# Side-chain substitutions in a minibinder against a deaminase domain protein

A tryptophan on a helix stands out in the binding site of this target, a CMP/dCMP-type deaminase domain-containing protein. The site also includes a nearby tyrosine, several arginines and a strand bearing isoleucines. All structures and binding effects described here come from computational prediction, not from laboratory measurement.

Target sequence: MTARKTRPSWDEYFIELAQIVKKRSNCLRTAYGALIIKNYRIISTGYNGTPHGIKNCFDGGCERCAKREKGEIKTHEYQESCICIHAEQNAIIQAAYQGSSTKGGTMYSTISPCSSCAKMIINAGIKRFVYEKLHHDEEGIKLLQMAKVEILVK

Starting binder sequence: MSLLELLREAADVMREVGNPVGTAFLEFLAADVEENGDDDPEFEEMARDSIAFFLTEDGLYEEFARRHQ

Predicted structure:
């Protein structure tokens, strides 16, 4: 097998970082990773999981996720009772926690955003969103388009 | 010190302090440098900024930078 000879694009490097970040997710069902970049600098990273100080999902920290894993509820049921924070939300919150501005940044994510995350992405001043996998619920993508956030798939 | 050596040393520091995201990404960049070289100034700037980001998360960047100037 021949070694790769072509260097990845910037978006490909940072999508790879999002993939690495998602490996830290403590979600029982699906792992996601995200990061925010400005001027080719990493501003923040985030993966989905329970809030700080609460048991991770592998240890039963979120009752809704535990019930979903057991088949006691469906994917769309009781979503408002889920305490897990989305990767996009955690990336934005990490920047705020560190005192770093997200204005004008690019978010890289392993999946397209839900509508809640899209609202936060817009108001964080993020101008460019790059994702790997499209979520079949496209309401978040529609909100980003309305706000004129540039959207790319990688 | 070469960019490859710098990336490997930073990745080793990340492994020692238990930062697996930093370890994996810096190792990924090191593998990329090994395959594709290190004569792209924009890539070098990105790689150095990535080292700074992960080491700063663990409070180690100032010492690392001093030792490798």
């Amino acid at each position: 097998m021949t070694a790769r000879k072509t260097r990845p694009s910037w978006d490909e490097y940072f999508i790879e970082l999002a993939q690495i970040v998602k490996k830290r997710s403590n979600c029982l069902r699906t792992a996601y990773g995200a990061l925010i970049i400005k001027n080719y600098r990493i501003i923040s990273t985030g993966y989905n999981g329970t809030p700080h100080g609460i048991k991770n999902c592998f240890d039963g920290g979120c009752e809704r996720c535990a019930k979903r894993e057991k088949g006691e509820i469906k994917t769309h049921e009781y979503q408002e009772s889920c305490i897990c924070i989305h990767a996009e939300q955690n990336a934005i919150i990490q920047a705020a926690y560190q005192g770093s501005s997200t204005k004008g940044g690019t978010m890289y994510s392993t999946i397209s955003p839900c509508s809640s995350c899209a609202k936060m992405i817009i108001n964080a001043g993020i101008k460019r969103f790059v994702y790997e996998k499209l979520h079949h619920d496209e309401e978040g993508i529609k909100l980003l388009q309305m706000a004129k956030v540039e959207i790319l798939v990688k | 010190m070469s960019l490859l050596e710098l990336l490997r040393e930073a990745a080793d520091v990340m492994r020692e302090v238990g930062n697996p995201v930093g370890t994996a990404f810096l190792e990924f960049l090191a593998a990329d440098v090994e395959e594709n070289g290190d004569d792209d100034p924009e890539f070098e700037e990105m790689a150095r900024d990535s080292i700074a980001f992960f080491l700063t998360e663990d409070g180690l960047y100032e010492e690392f930078a001093r030792r490798h100037q």

The 69-residue binder faces the target with its second and third helices and the loop between them. Substitutions always refer to the binder, and each variant is compared with the parent sequence, the best design up to that point.

## 1. F53W and E57Q

With F53W and E57Q, predicted binding is much stronger. In helix 3, F53 lies against target I42, S44 and T45, whereas W53 covers I42, I43 and S44. Loop residue E57 only grazes target T45 and Q94, but Q57 hydrogen-bonds to Q98. A broader ring on the strand and a new polar contact may both contribute. This variant becomes the parent sequence.

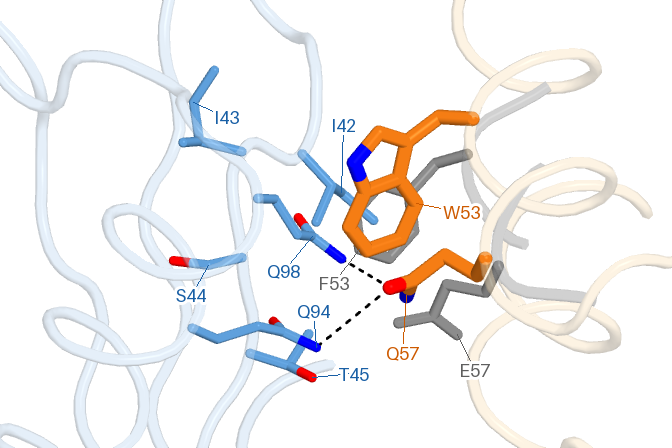
F53W and E57Q beside target I42, I43, S44 and Q98, with old side chains gray, new ones orange and target residues blue. Dashes in these pictures mark polar contacts in a single prediction; a bond that most other predictions lack is treated as absent in the text.

## 2. F25I and L29F

F25I with L29F, both in helix 2, is expected to enhance affinity. F25 contacts target Y13, F14, L17 and I42, while the smaller I25 touches the target only lightly. L29 hardly reaches target W10, but F29 settles on Y13 and L17, and binder F28 gains L17 and I20. Moving the ring one turn along apparently seats the helix better. Both substitutions are carried forward.

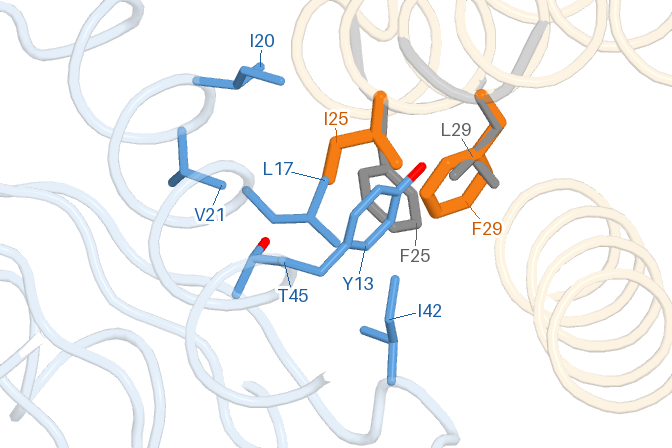
F25I and L29F near target Y13, L17 and I20, with the old binder laid onto the new pose.

## 3. M46Q and W53N

M46Q together with W53N is predicted to be strongly deleterious. In the parent, these helix 3 residues cover target W10 and F14 (M46) and the strand from I42 to S44 (W53). The variant cannot be placed reliably, plausibly because polar amides replace hydrophobic side chains on both surfaces at once. The parent sequence stands.

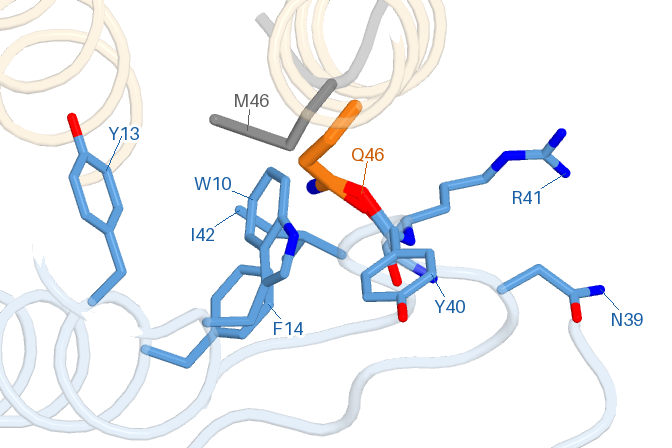
M46Q among target W10, Y13, F14 and I42.

## 4. F43P and F54R

The variant carrying F43P and F54R underperforms badly in silico and is discarded. Parent F43 rests on target R7, W10 and Y13, and F54 on I42, but no dependable binding mode emerges for the variant. Proline may distort helix 3 as well as removing a ring, and arginine brings charge to a nonpolar contact.

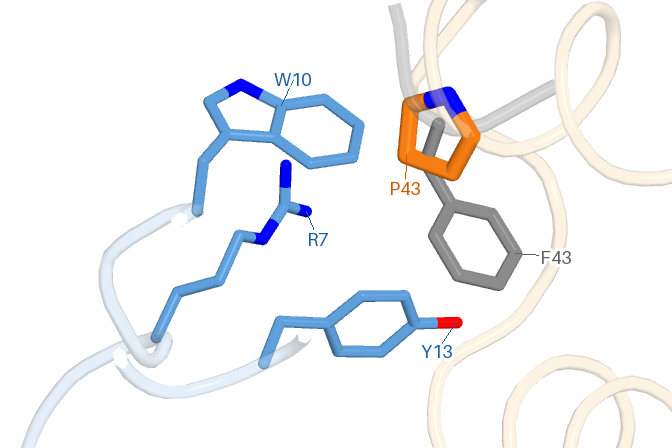
F43P beside target R7, W10 and Y13.

## 5. G37S and Q57M

After the loop substitutions G37S and Q57M, the modelled interaction gets weaker. The backbone of G37 hydrogen-bonds to target R7, whereas S37 makes no lasting contact. M57 still touches target Q98 but loses the hydrogen bond. Glycine may allow a loop shape that serine disfavors, although the two effects are not separated. Neither substitution is kept.

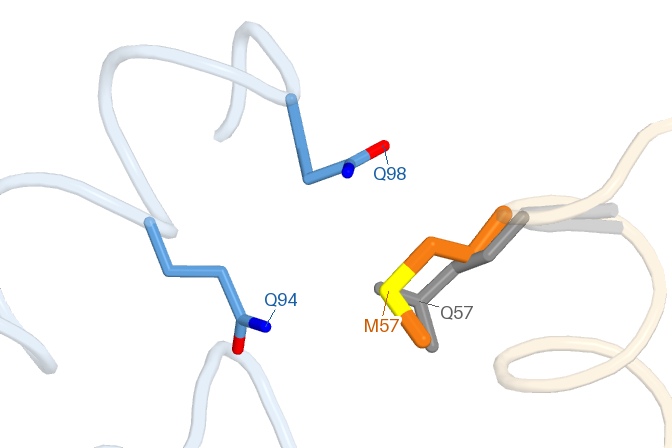
Q57M near target Q94 and Q98.

## 6. I25W and E42W

Introducing I25W and E42W is expected to reduce affinity sharply, so the parent is retained. W25 reaches target L17, L35 and I42, more than I25 does, but binder V21 loses target Y47. In helix 3, W42 merely brushes target W10, to which E42 hydrogen-bonds. The lost bond, or a shift of helix 2 around the large indole, could be responsible.

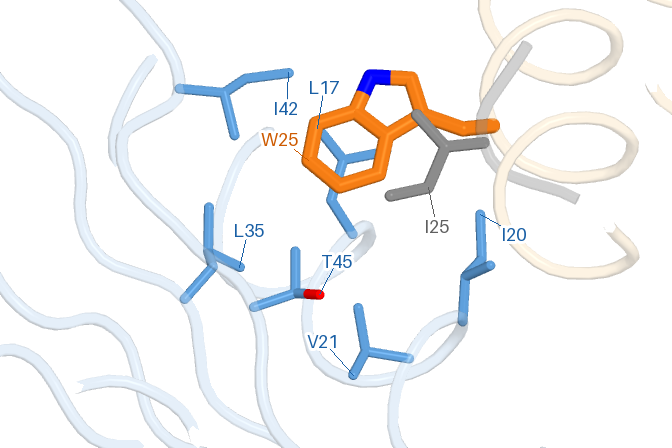
I25W among target L17, I20, L35 and I42.

## 7. A24L and F43M

Predicted binding is far weaker with A24L and F43M, and both are dropped. In helix 2, L24 extends the marginal contact of A24 to target I20, K23 and R24. M43 keeps target W10 and Y13 but loses R7, which also stops packing against binder D32. The phenyl ring may help position this arginine, though crowding by L24 cannot be excluded.

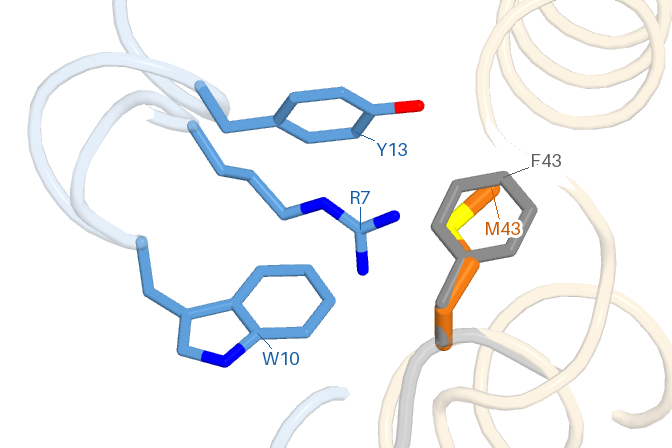
F43M against target R7, W10 and Y13.

## 8. D40Q and F43M

Pairing D40Q with F43M is predicted to be highly deleterious. Loop residue D40 forms a salt bridge with target R7, which neutral Q40 can only lean against. M43 again misses R7, and the salt bridge from binder D32 and the hydrogen bond from G37 disappear too. The arrangement around this arginine appears cooperative. The parent is unchanged.

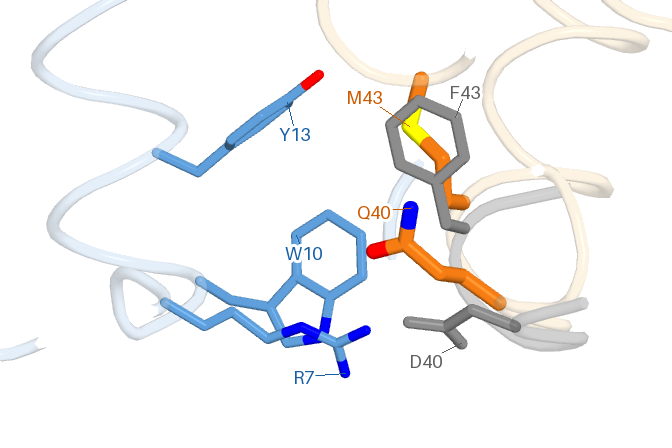
D40Q and F43M around target R7, W10 and Y13.

## 9. I25L and F43W

I25L plus F43W underperforms by a wide margin in silico and is set aside. No trustworthy complex is obtained, so contacts cannot explain the result. I25L is a conservative change at a light contact, which suggests, without proof, that tryptophan fits poorly where F43 meets target R7, W10 and Y13.

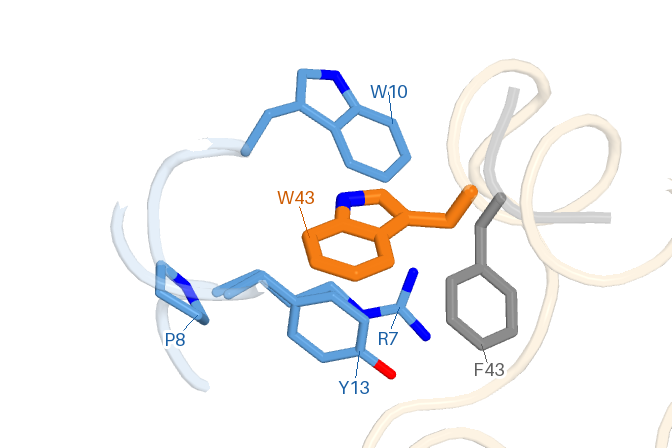
F43W near target R7, P8, W10 and Y13.

## 10. N36T and E45Y

The modelled interaction gets weaker with N36T and E45Y. N36, at the end of helix 2, lies against target R7; T36 does not, and binder D32 and G37 also release R7. In helix 3, Y45 reaches target R41 where E45 has no stable partner, but this apparently fails to compensate. The parent stays.

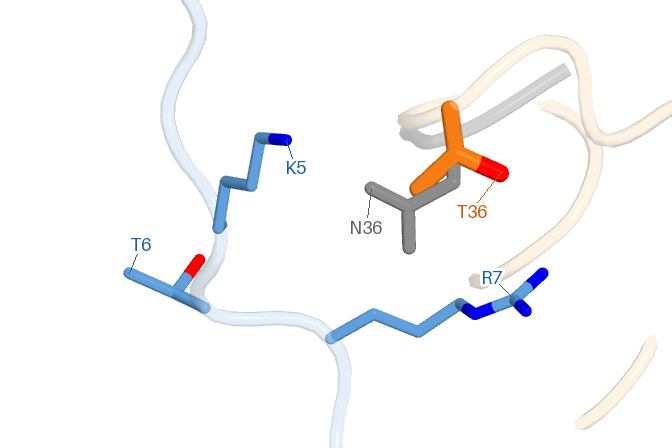
N36T beside target K5, T6 and R7.

## 11. E42K and F43N

E42K combined with F43N is expected to reduce affinity greatly. K42 trades the hydrogen bond to target W10 for packing on W10 and Y40. The small, polar N43 retains only W10, leaving R7 and Y13, and binder D32 and G37 lose R7 as well. This again points to a supporting role for the F43 ring. The variant is not retained.

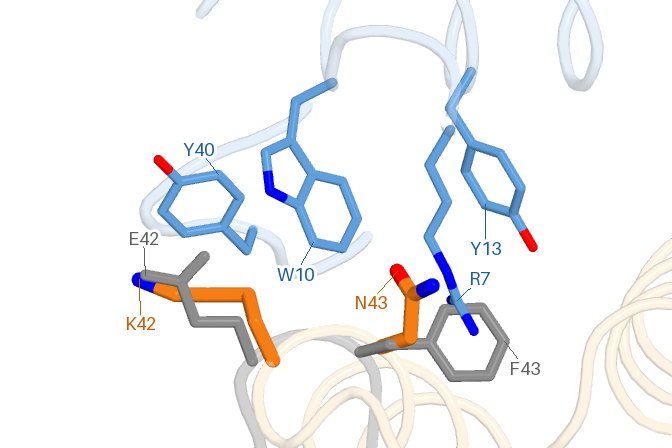
E42K and F43N with target R7, W10, Y13 and Y40.

## 12. N36H and E42D

For N36H with E42D, predicted binding is weaker. H36 preserves the contact with target R7 and adds K5, while D42 scarcely touches target W10. Aspartate has the charge of glutamate but is one methylene shorter, so it probably falls short of the hydrogen bond. The parent remains in place.

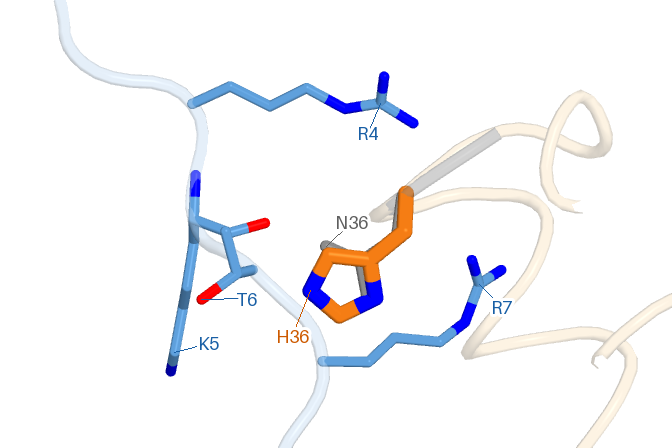
N36H next to target R4, K5, T6 and R7.

## 13. F29Q and E35I

F29Q and E35I, both in helix 2, underperform in silico and are not adopted. Q29 only skims target Y13 and L17, where F29 sits firmly, and binder D32 loses its hydrogen bond and packing with Y13. I35 gives up the faint contact of E35 with target K5. A looser hold on Y13 is one possible cause.

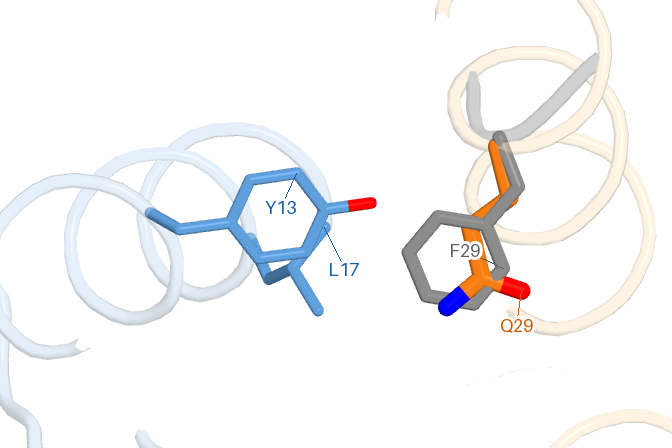
F29Q facing target Y13 and L17.

## 14. F28R and F29Y

The combination of F28R and F29Y is predicted to be deleterious. Y29 keeps the contacts of F29. R28 forms a salt bridge with target E16 and retains I20 but abandons Y13 and L17, while binder D32 loses its salt bridge to R7. The new ion pair seems a poor exchange for broad aromatic packing, and the parent is kept.

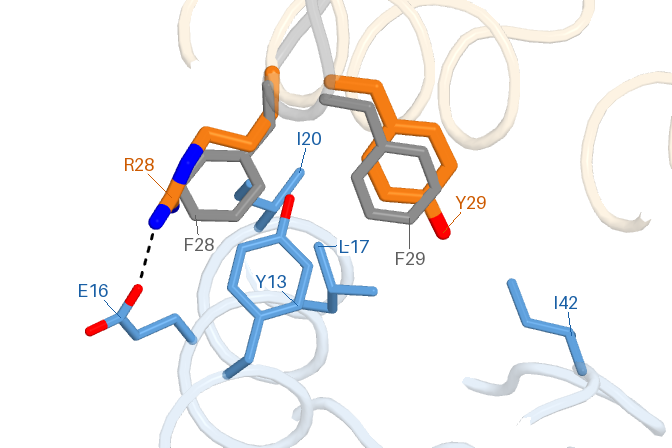
F28R and F29Y along target Y13, E16, L17 and I20.

## 15. F29L and Q57L

F29L with Q57L is predicted to be roughly neutral, leaving the parent in place. L29 holds target Y13 but not L17, L57 replaces the hydrogen bond to target Q98 with packing, and binder D40 loses its salt bridge to R7. These contacts seem dispensable here, which makes G37S the likelier problem in variant 5.

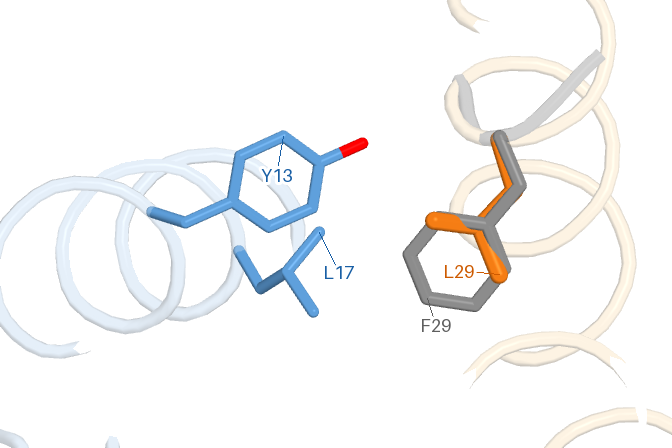
F29L beside target Y13 and L17.

## 16. F29D and F54I

Predicted binding is essentially unchanged by F29D and F54I, and neither is carried forward. D29 loses target L17 but hydrogen-bonds to Y13, apparently taking over from binder D32, which lets go of it. This replacement may explain the contrast with Q29. I54 loses the contact of F54 with target I42 at no evident net cost.

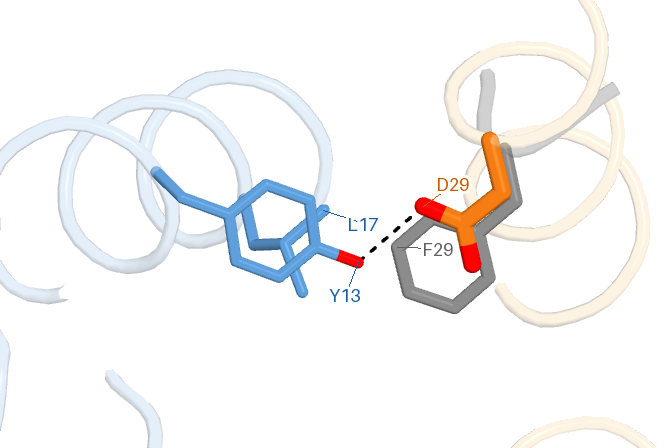
F29D with target Y13 and L17.

## 17. E35A and S50N

The variant with E35A and S50N outperforms the parent in silico and replaces it. A35 sheds only a marginal contact with target K5. In helix 3, S50 barely reaches target I42, whereas N50 hydrogen-bonds to the backbone of Y40 and I42 and packs against R41 and I42. Binder W53 loses its packing on I42 and S44. An amide can both donate and accept hydrogen bonds along a strand edge, making N50 the more probable source of the gain.

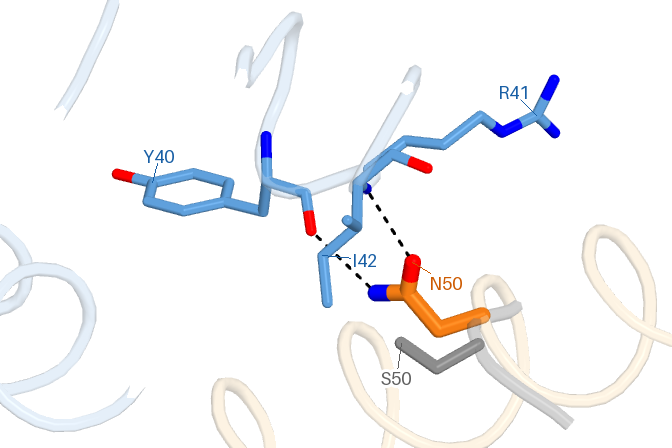
S50N alongside target Y40, R41 and I42.

## 18. F28I and F29M

With F28I and F29M, the modelled interaction gets weaker, and the parent is retained. I28 keeps target L17 and I20 but loses Y13 and E16, and M29 makes only glancing contacts. Binder D32 also loses its salt bridge to target R7. As with R28, removing the ring at position 28 uncovers part of Y13, which may account for the decline.

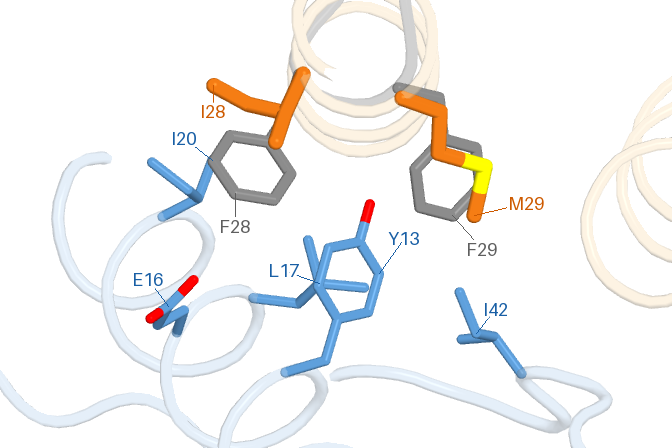
F28I and F29M near target Y13, E16, L17 and I20.

## Final design

Variant 17 is the best overall, carrying F25I, L29F, E35A, S50N, F53W and E57Q. Its interface is modelled with confidence, and its predicted binding is much stronger than that of the starting binder.

Final binder sequence: MSLLELLREAADVMREVGNPVGTAILEFFAADVEANGDDDPEFEEMARDNIAWFLTQDGLYEEFARRHQ

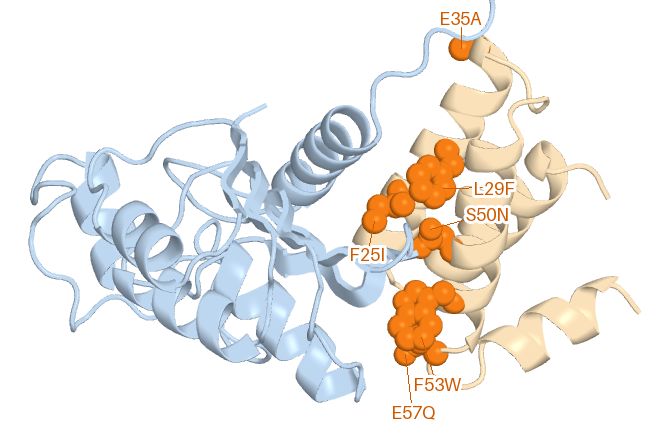
The final complex, with the target pale blue, the binder pale orange and side chains that differ from the start as orange spheres.

## What the predictions favor

Because substitutions come in pairs, preferences at single positions are inferences. Around target R7, the predictions favor acidic D32, glycine at 37 and phenylalanine at 43, supported by N36 and D40. Every variant that replaces F43 or breaks the D32 salt bridge has weaker predicted binding.

On the target helix, they favor a ring at binder position 28 spanning Y13 to I20, a medium-sized hydrophobic residue at 25, and E42 and M46 against W10. Position 29 works with phenylalanine but also tolerates leucine or aspartate in the pairs tried. Along the target strand, the preferred residues are asparagine at 50 and tryptophan at 53, both of which hydrogen-bond to the backbone of I42 in the final model. Positions 54 and 57 appear more permissive.

The changes to avoid are those that loosen the grip on target R7, remove the ring at binder position 28, make 46 and 53 polar together, or put tryptophan at 25, 42 or 43. Added contacts elsewhere do not reliably make up for them in the models.